Engineer: The target is a DsrE family protein from Nitrospirota, with this sequence: MTRSVVVLIRSDPETSHRAVEGVRIALGLASGEHAVEVILTGRAPLLLTPDTDTLVDGEMAEKFLSTLQEFIPPFYIDQESAKEVDLSESDYKTVPLSKKEIAEKIAAAQRFALF

The starting minibinder is: SPYDFDEEEFDAFILENQAKNAAKDIAEYKGGEDATLYVSGNAIRIDSKSGTITMSQYDPKTDKPLSPEQIDKAIAAAKKAAKDEGVKVTVKRQ

In silico complex, binder last:
């Protein structure tokens, strides 16, 4: 059964394995034919920067992200969090959202996963 | 808009939606089955005759286990959501 799923990543990828785990799970869900939207808040937008050497599991993150972007709409980013991370060199398609818009997407989704 | 949250309200909304998702998982284990929620540290395990689901509950801002108070709120939300789905849930702490 196909499901709409929001995967929200709030963990700091410089200190936590859960950020990259969220990417892996999102890819698994999208590969399983679910309609997946990925939303990044806090320091999670660092996942999308070109410098992955500082990230926990950064090489795995890059591999998963390159594949994941083919399945999803743009990556959604909390607009306040986006101010704290330099994404000017990012190859990923991103769209900023307000917290209100993020909450609306979570509420509309059939399923929700937090990392 | 009901979603014009400050930071605390947004965090509470996130916790509520974790609980709603848990209730949906319980409902998908099928109507009429009793389920038991086991709580051990930061993990909530849902057992039924159809199988087991385990969910880890972390505070994503701190990457630490939820406090006992946060766990109590999550359990209450899960029980409420399960009741809304017509699912019986027994809660056991470990």
């Amino acid at each position: 059964m196909t499901r709409s799923v929001v995967v929200l990543i709030r963990s700091d990828p410089e200190t936590s394995h859960r950020a990259v785990e969220g990417v892996r799970i999102a890819l698994g869900l999208a590969s399983g034919e679910h309609a997946v939207e990925v939303i990044l808040t806090g320091r999670a937008p660092l996942l999308l920067t070109p410098d992955t050497d500082t990230l926990v599991d950064g090489e795995m993150a890059e591999k998963f992200l390159s594949t994941l972007q083919e399945f999803i709409p743009p990556f959604y980013i909390d607009q306040e969090s986006a101010k704290e991370v330099d994404l000017s060199e990012s190859d990923y398609k991103t769209v900023p959202l307000s917290k209100k818009e993020i909450a609306e997407k979570i509420a509309a989704a059939q399923r929700f996963a937090l990392f | 808009s009901p979603y014009d949250f400050d930071e605390e309200e947004f965090d509470a909304f996130i916790l509520e939606n974790q609980a709603k998702n848990a209730a949906k998982d319980i409902a998908e284990y099928k109507g009429g089955e009793d389920a038991t929620l086991y709580v051990s540290g930061n993990a909530i395990r849902i057992d039924s005759k159809s199988g087991t689901i385990t969910m880890s509950q972390y505070d994503p801002k701190t990457d630490k286990p939820l406090s006992p108070e946060q766990i109590d709120k999550a359990i209450a939300a899960a029980k409420k959501a399960a009741k809304d789905e017509g699912v019986k849930v027994t809660v056991k702490r470990q």

Analyst: All the structures and binding effects here are computed, and it would take experiments to confirm them.

Engineer: What happens with S48A and Y58K in the binder?

Analyst: Predicted affinity rises, and this design becomes the incumbent. Both are loop positions. Residue 48 has no lasting contact with the target in either form. Y58 lies against target R18, a contact K58 gives up, and binder P60 also leaves target L114. Those contacts appear dispensable, but losing them does not explain the gain.

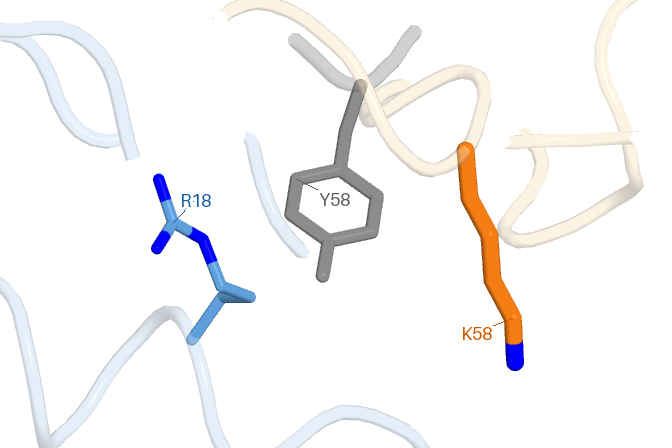
Y58K near target R18, with the old side chain gray, the new one orange and target residues blue. In every panel, a dashed line is a polar contact in that particular model; the text goes by what most predictions agree on, which may be fewer bonds.

Engineer: With those carried forward, what do S1D and I14M do?

Analyst: Predicted binding weakens. D1 adds a salt bridge to target K100, which S1 already touches. In the binder's first helix, M14 keeps I14's contacts with target L8 and F112 but loses L114. The pose shifts, with binder F10 gaining target A103 and I106, binder N21 gaining target R111, and binder P60 leaving target R10. Branched isoleucine may fit this hydrophobic patch better than flexible methionine, though the mutations are not tested separately.

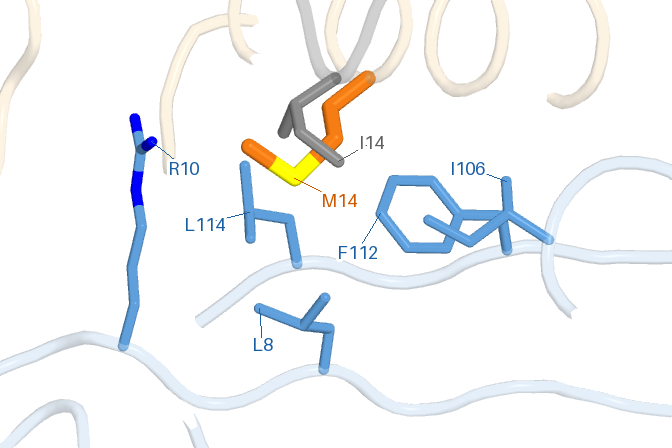
I14M among target L8, F112 and L114.

Engineer: How does the incumbent respond to F10V with E28S?

Analyst: The variant is far inferior by the score, and has no reliable pose from which to read new contacts. In the incumbent's first helix, F10 rests against target K99 and I102, while E28 forms salt bridges with target R3 and R111. Valine offers less nonpolar surface and serine has no charge, so either loss could matter.

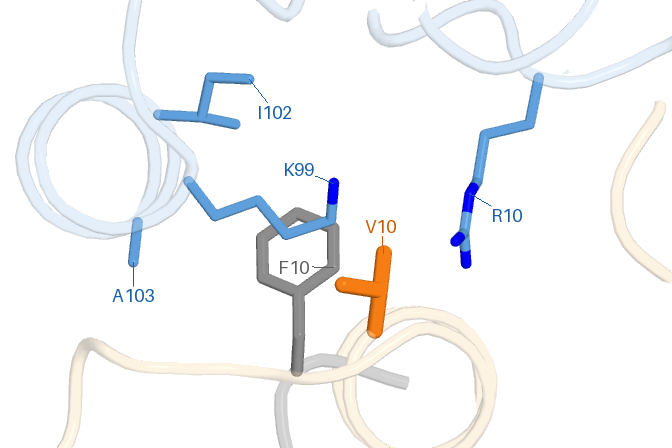
F10V overlaid on the earlier pose, near target R10, K99, I102 and A103.

Engineer: What about Y3W and K24Q?

Analyst: Predicted affinity falls. Y3, in the binder's opening loop, lies along a target helix at K100, A103, E104 and A107. W3 only grazes K100, and binder S1 loses its contact there too. K24 brushes target Q110, and Q24 brushes Q110 and R111. The larger change is at position 3, suggesting that tryptophan's bulkier ring cannot settle where tyrosine does.

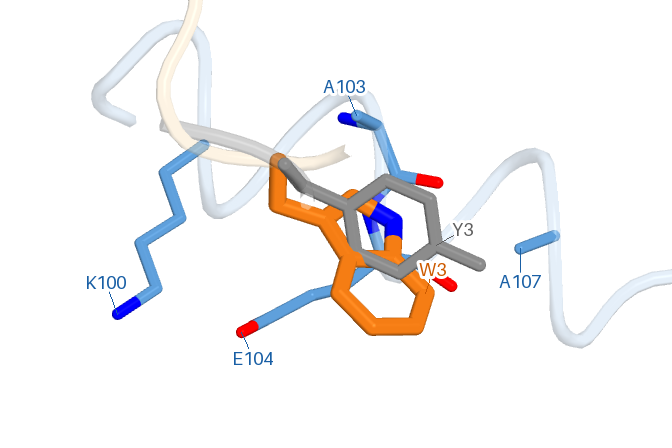
Y3W beside target K100, A103, E104 and A107.

Engineer: Where does the step with Q18R and Q57F land?

Analyst: Far below the incumbent by the score, with its placement on the target uncertain. Binder Q18 sits in the first helix against target L114, whereas loop residue Q57 has no persistent target contact. A long, charged arginine may be awkward beside that leucine, but the phenylalanine could also disturb the binder's loop.

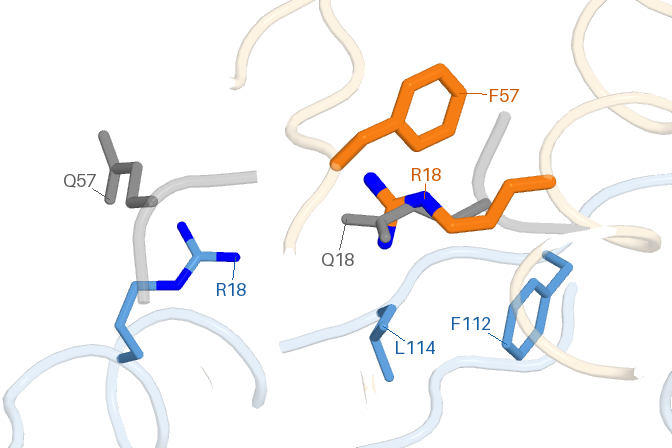
Q18R and Q57F, with target R18, F112 and L114.

Engineer: And Y3F together with E7L?

Analyst: The pair is predicted to weaken binding greatly, and no dependable pose emerges. Phenylalanine keeps the ring that Y3 lays against the target helix but drops its hydroxyl, which might suit the charged surroundings of target K100 and E104. Binder E7 has no regular target contact, though leucine removes a charge near the start of its helix. The contacts do not explain so large a loss.

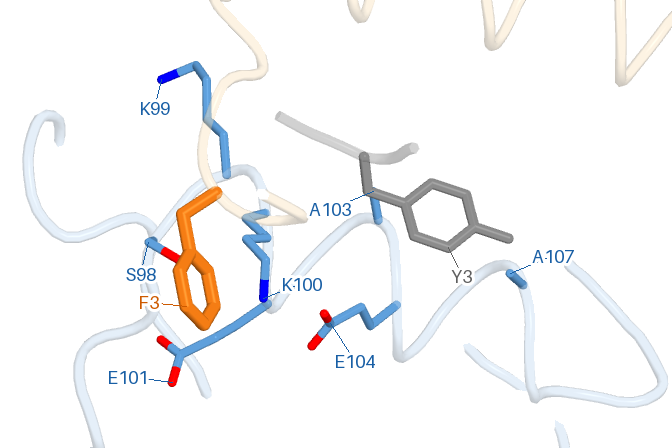
Y3F superimposed on the earlier pose, by target K100, A103, E104 and A107.

Engineer: What comes of F10D and N17G?

Analyst: Predicted affinity falls steeply, leaving the binding arrangement unresolved. Aspartate puts a short, charged group where binder F10 meets target I102 and K99. Glycine removes the side chain with which binder N17 touches target I106 and F112, and it also tends to destabilize helices. Either could undermine this part of the interface.

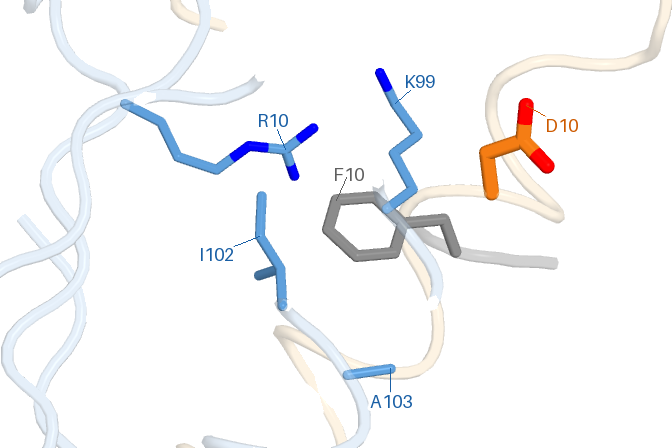
F10D placed on the earlier pose, with target R10, K99, I102 and A103.

Engineer: How do F10Y and E28K compare with the incumbent?

Analyst: They are much inferior by the score, again without a trustworthy pose. Tyrosine keeps F10's ring but brings a hydroxyl toward a partly hydrophobic site. E28K replaces the acidic partner of target R3 and R111 with a positive charge, so repulsion is plausible. That reversal alone might account for the result, so tyrosine's own effect stays unknown.

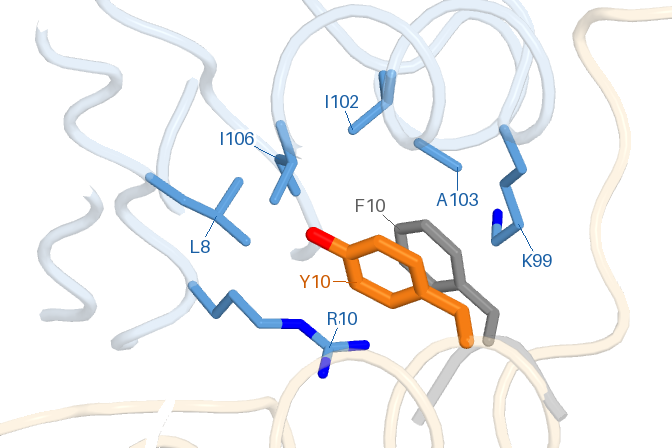
F10Y overlaid on the earlier pose, among target L8, K99, I102 and I106.

Engineer: What is the effect of S1W with F13I?

Analyst: Predicted binding weakens sharply, and the binder has no well-defined position. S1 is a small terminal residue touching target K100, and tryptophan adds considerable bulk there. Binder F13 covers target A103 and I106 from the first helix. Isoleucine is still hydrophobic, but may lack the reach and flat face to cover them.

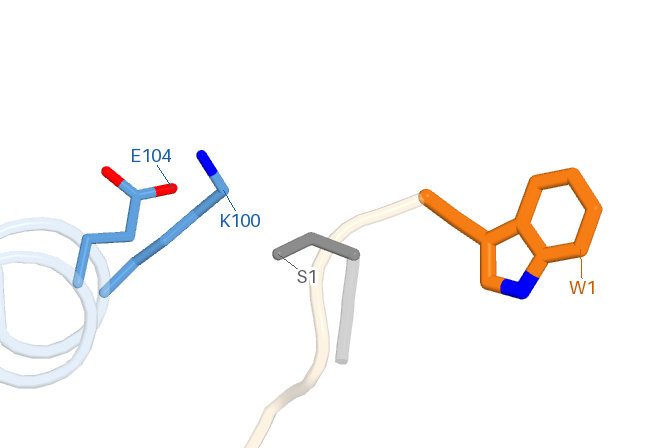
S1W set on the earlier pose, near target K100 and E104.

Engineer: Suppose the mutations are F13L and K61Q?

Analyst: Predicted affinity drops a long way, and the modelled complex is too uncertain to interpret. Binder K61 lies in a loop against target R10, so glutamine should relieve a like-charge pairing, though it may also alter that contact. Leucine, like isoleucine, removes F13's aromatic ring from target A103 and I106. That shared loss points toward F13, without isolating it.

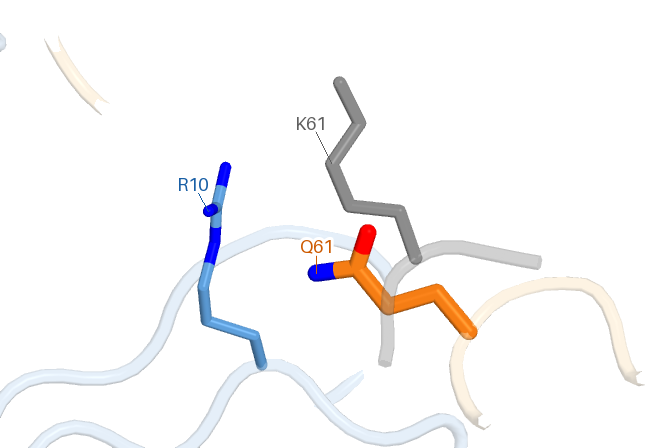
K61Q laid onto the earlier pose, beside target R10.

Engineer: What do A43P and S56P give?

Analyst: Predicted affinity rises substantially, making this the new incumbent. Neither original loop residue holds a contact with the target. P43 just reaches target L114, and P56 stays clear. The pose shifts: binder K24 gains a hydrogen bond to the backbone of target Q110 and rests against R111, while binder P60 leaves target R10. Proline restricts backbone motion, so stiffer loops may help position the binding helix. That is an inference, and neither proline can be credited alone.

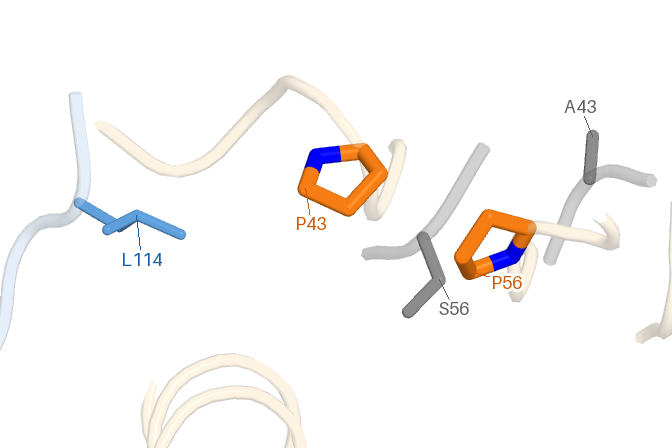
A43P and S56P with target L114, the old binder laid onto the new pose.

Engineer: On that incumbent, how do F13W and N21W fare?

Analyst: The variant is far inferior by the score and lacks a credible pose. Binder N21, in the first helix, hydrogen-bonds to target R111 and the backbone of F112, and also lies against F112. Tryptophan cannot reproduce that compact amide's geometry. At position 13 it keeps an aromatic ring but may crowd target A103 and I106.

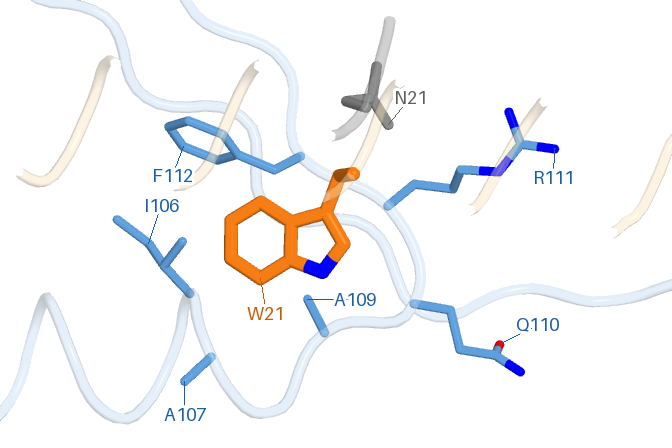
N21W near target I106, Q110, R111 and F112.

Engineer: What about N21I with D34N?

Analyst: They are predicted to weaken binding severely, with no clear docking arrangement. Isoleucine's side chain cannot make N21's hydrogen bonds, which could leave the backbone of the target strand at F112 without a partner. Binder D34, in a loop, only skims target R3 and H34, but neutralizing it might also cost some attraction to that arginine.

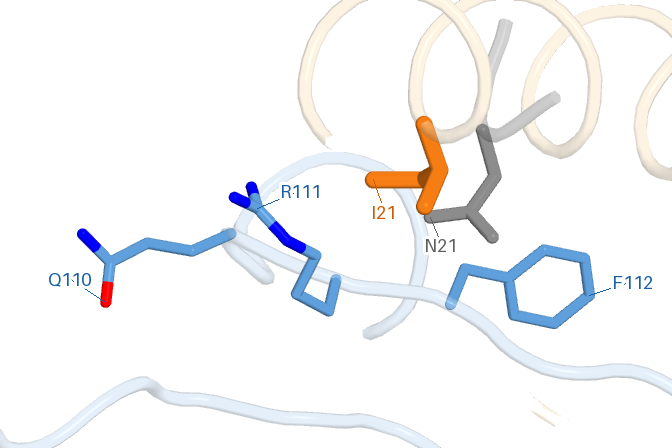
N21I beside target Q110, R111 and F112.

Engineer: How does the step with K24E and N42T turn out?

Analyst: Predicted affinity falls heavily, and the new contacts cannot be established. Glutamate might seem a good neighbor for target R111, but it cannot donate the hydrogen bond that binder K24 gives to the backbone of target Q110. It also adds negative charge beside binder D25 and E28. Loop residue N42 has only glancing contact with target R18 and L114, though threonine could alter the loop's shape.

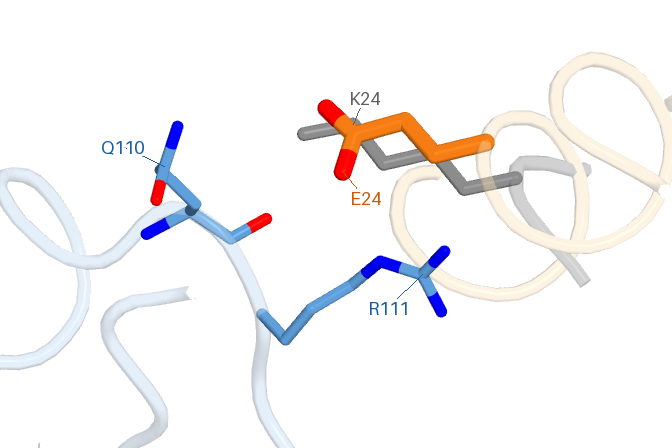
K24E with target Q110 and R111.

Engineer: And F13I combined with N21V?

Analyst: That combination is much inferior by the score, with no settled pose. It removes the ring over target A103 and I106, along with the amide that bonds to target R111 and F112. Both replacements branch close to the backbone, which helices tend to disfavor, so the binder's own structure may suffer too.

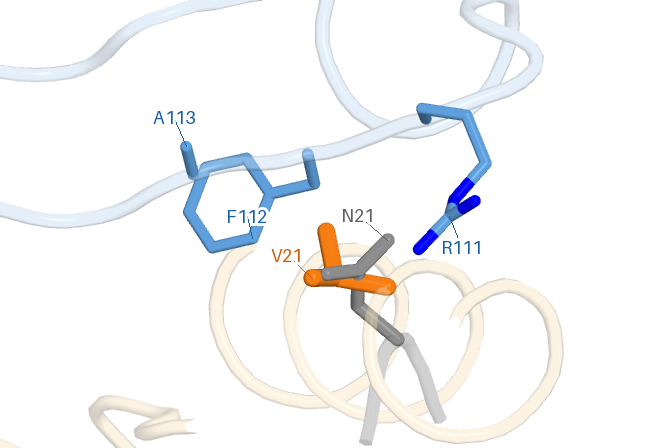
N21V superimposed on the earlier pose, by target R111, F112 and A113.

Engineer: What happens with N21M and K61W?

Analyst: Predicted binding weakens. M21 lies against target R111 and F112 but loses N21's hydrogen bonds. Binder K61 only grazes target S11 in the incumbent, whereas W61 meets target R10 and L114. The added contact apparently does not make up for the lost polar pairing. The decline is milder than in the other N21 variants, perhaps because methionine is flexible or because W61 helps.

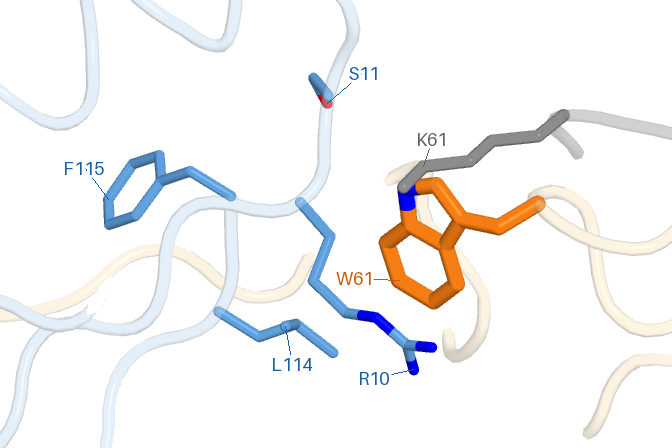
K61W among target R10, S11, L114 and F115.

Engineer: Which design is best overall?

Analyst: The one carrying S48A, Y58K, A43P and S56P. It is far superior to the start by the score, and its interface is predicted with confidence. Its sequence is: SPYDFDEEEFDAFILENQAKNAAKDIAEYKGGEDATLYVSGNPIRIDAKSGTITMPQKDPKTDKPLSPEQIDKAIAAAKKAAKDEGVKVTVKRQ

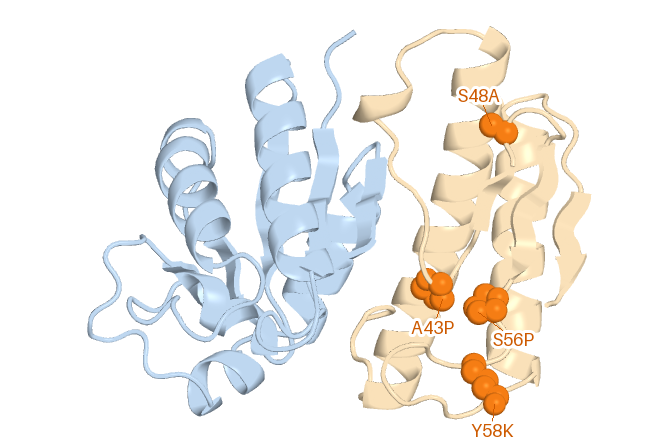
The final complex, with the target pale blue, the binder pale orange and side chains that differ from the start as orange spheres.

Engineer: So what does this target want from a binder?

Analyst: The predictions favor a helix that combines hydrophobic and polar contacts. On the hydrophobic side, they favor phenylalanines at binder positions 10 and 13 against target I102, A103 and I106, and isoleucine at 14 against target L8, F112 and L114. Binder N17 and Q18 border that patch, while Y3 lies along the target helix from K100 to A107.

On the polar side, they favor a small amide at binder position 21 and lysine at 24, bonding to the target backbone at F112 and Q110 respectively. Acidic binder residues D11, D25 and E28 pair with target R10, R111 and R3, in that order.

The predicted gains come from loop changes with little direct target contact, including the proline pair. Since the mutations come in pairs, individual preferences remain tentative. Still, the predictions argue against replacing the aromatic residues at 3, 10 and 13, making position 21 hydrophobic, reversing the charge at 24 or 28, or counting on a new salt bridge to offset a lost hydrophobic contact.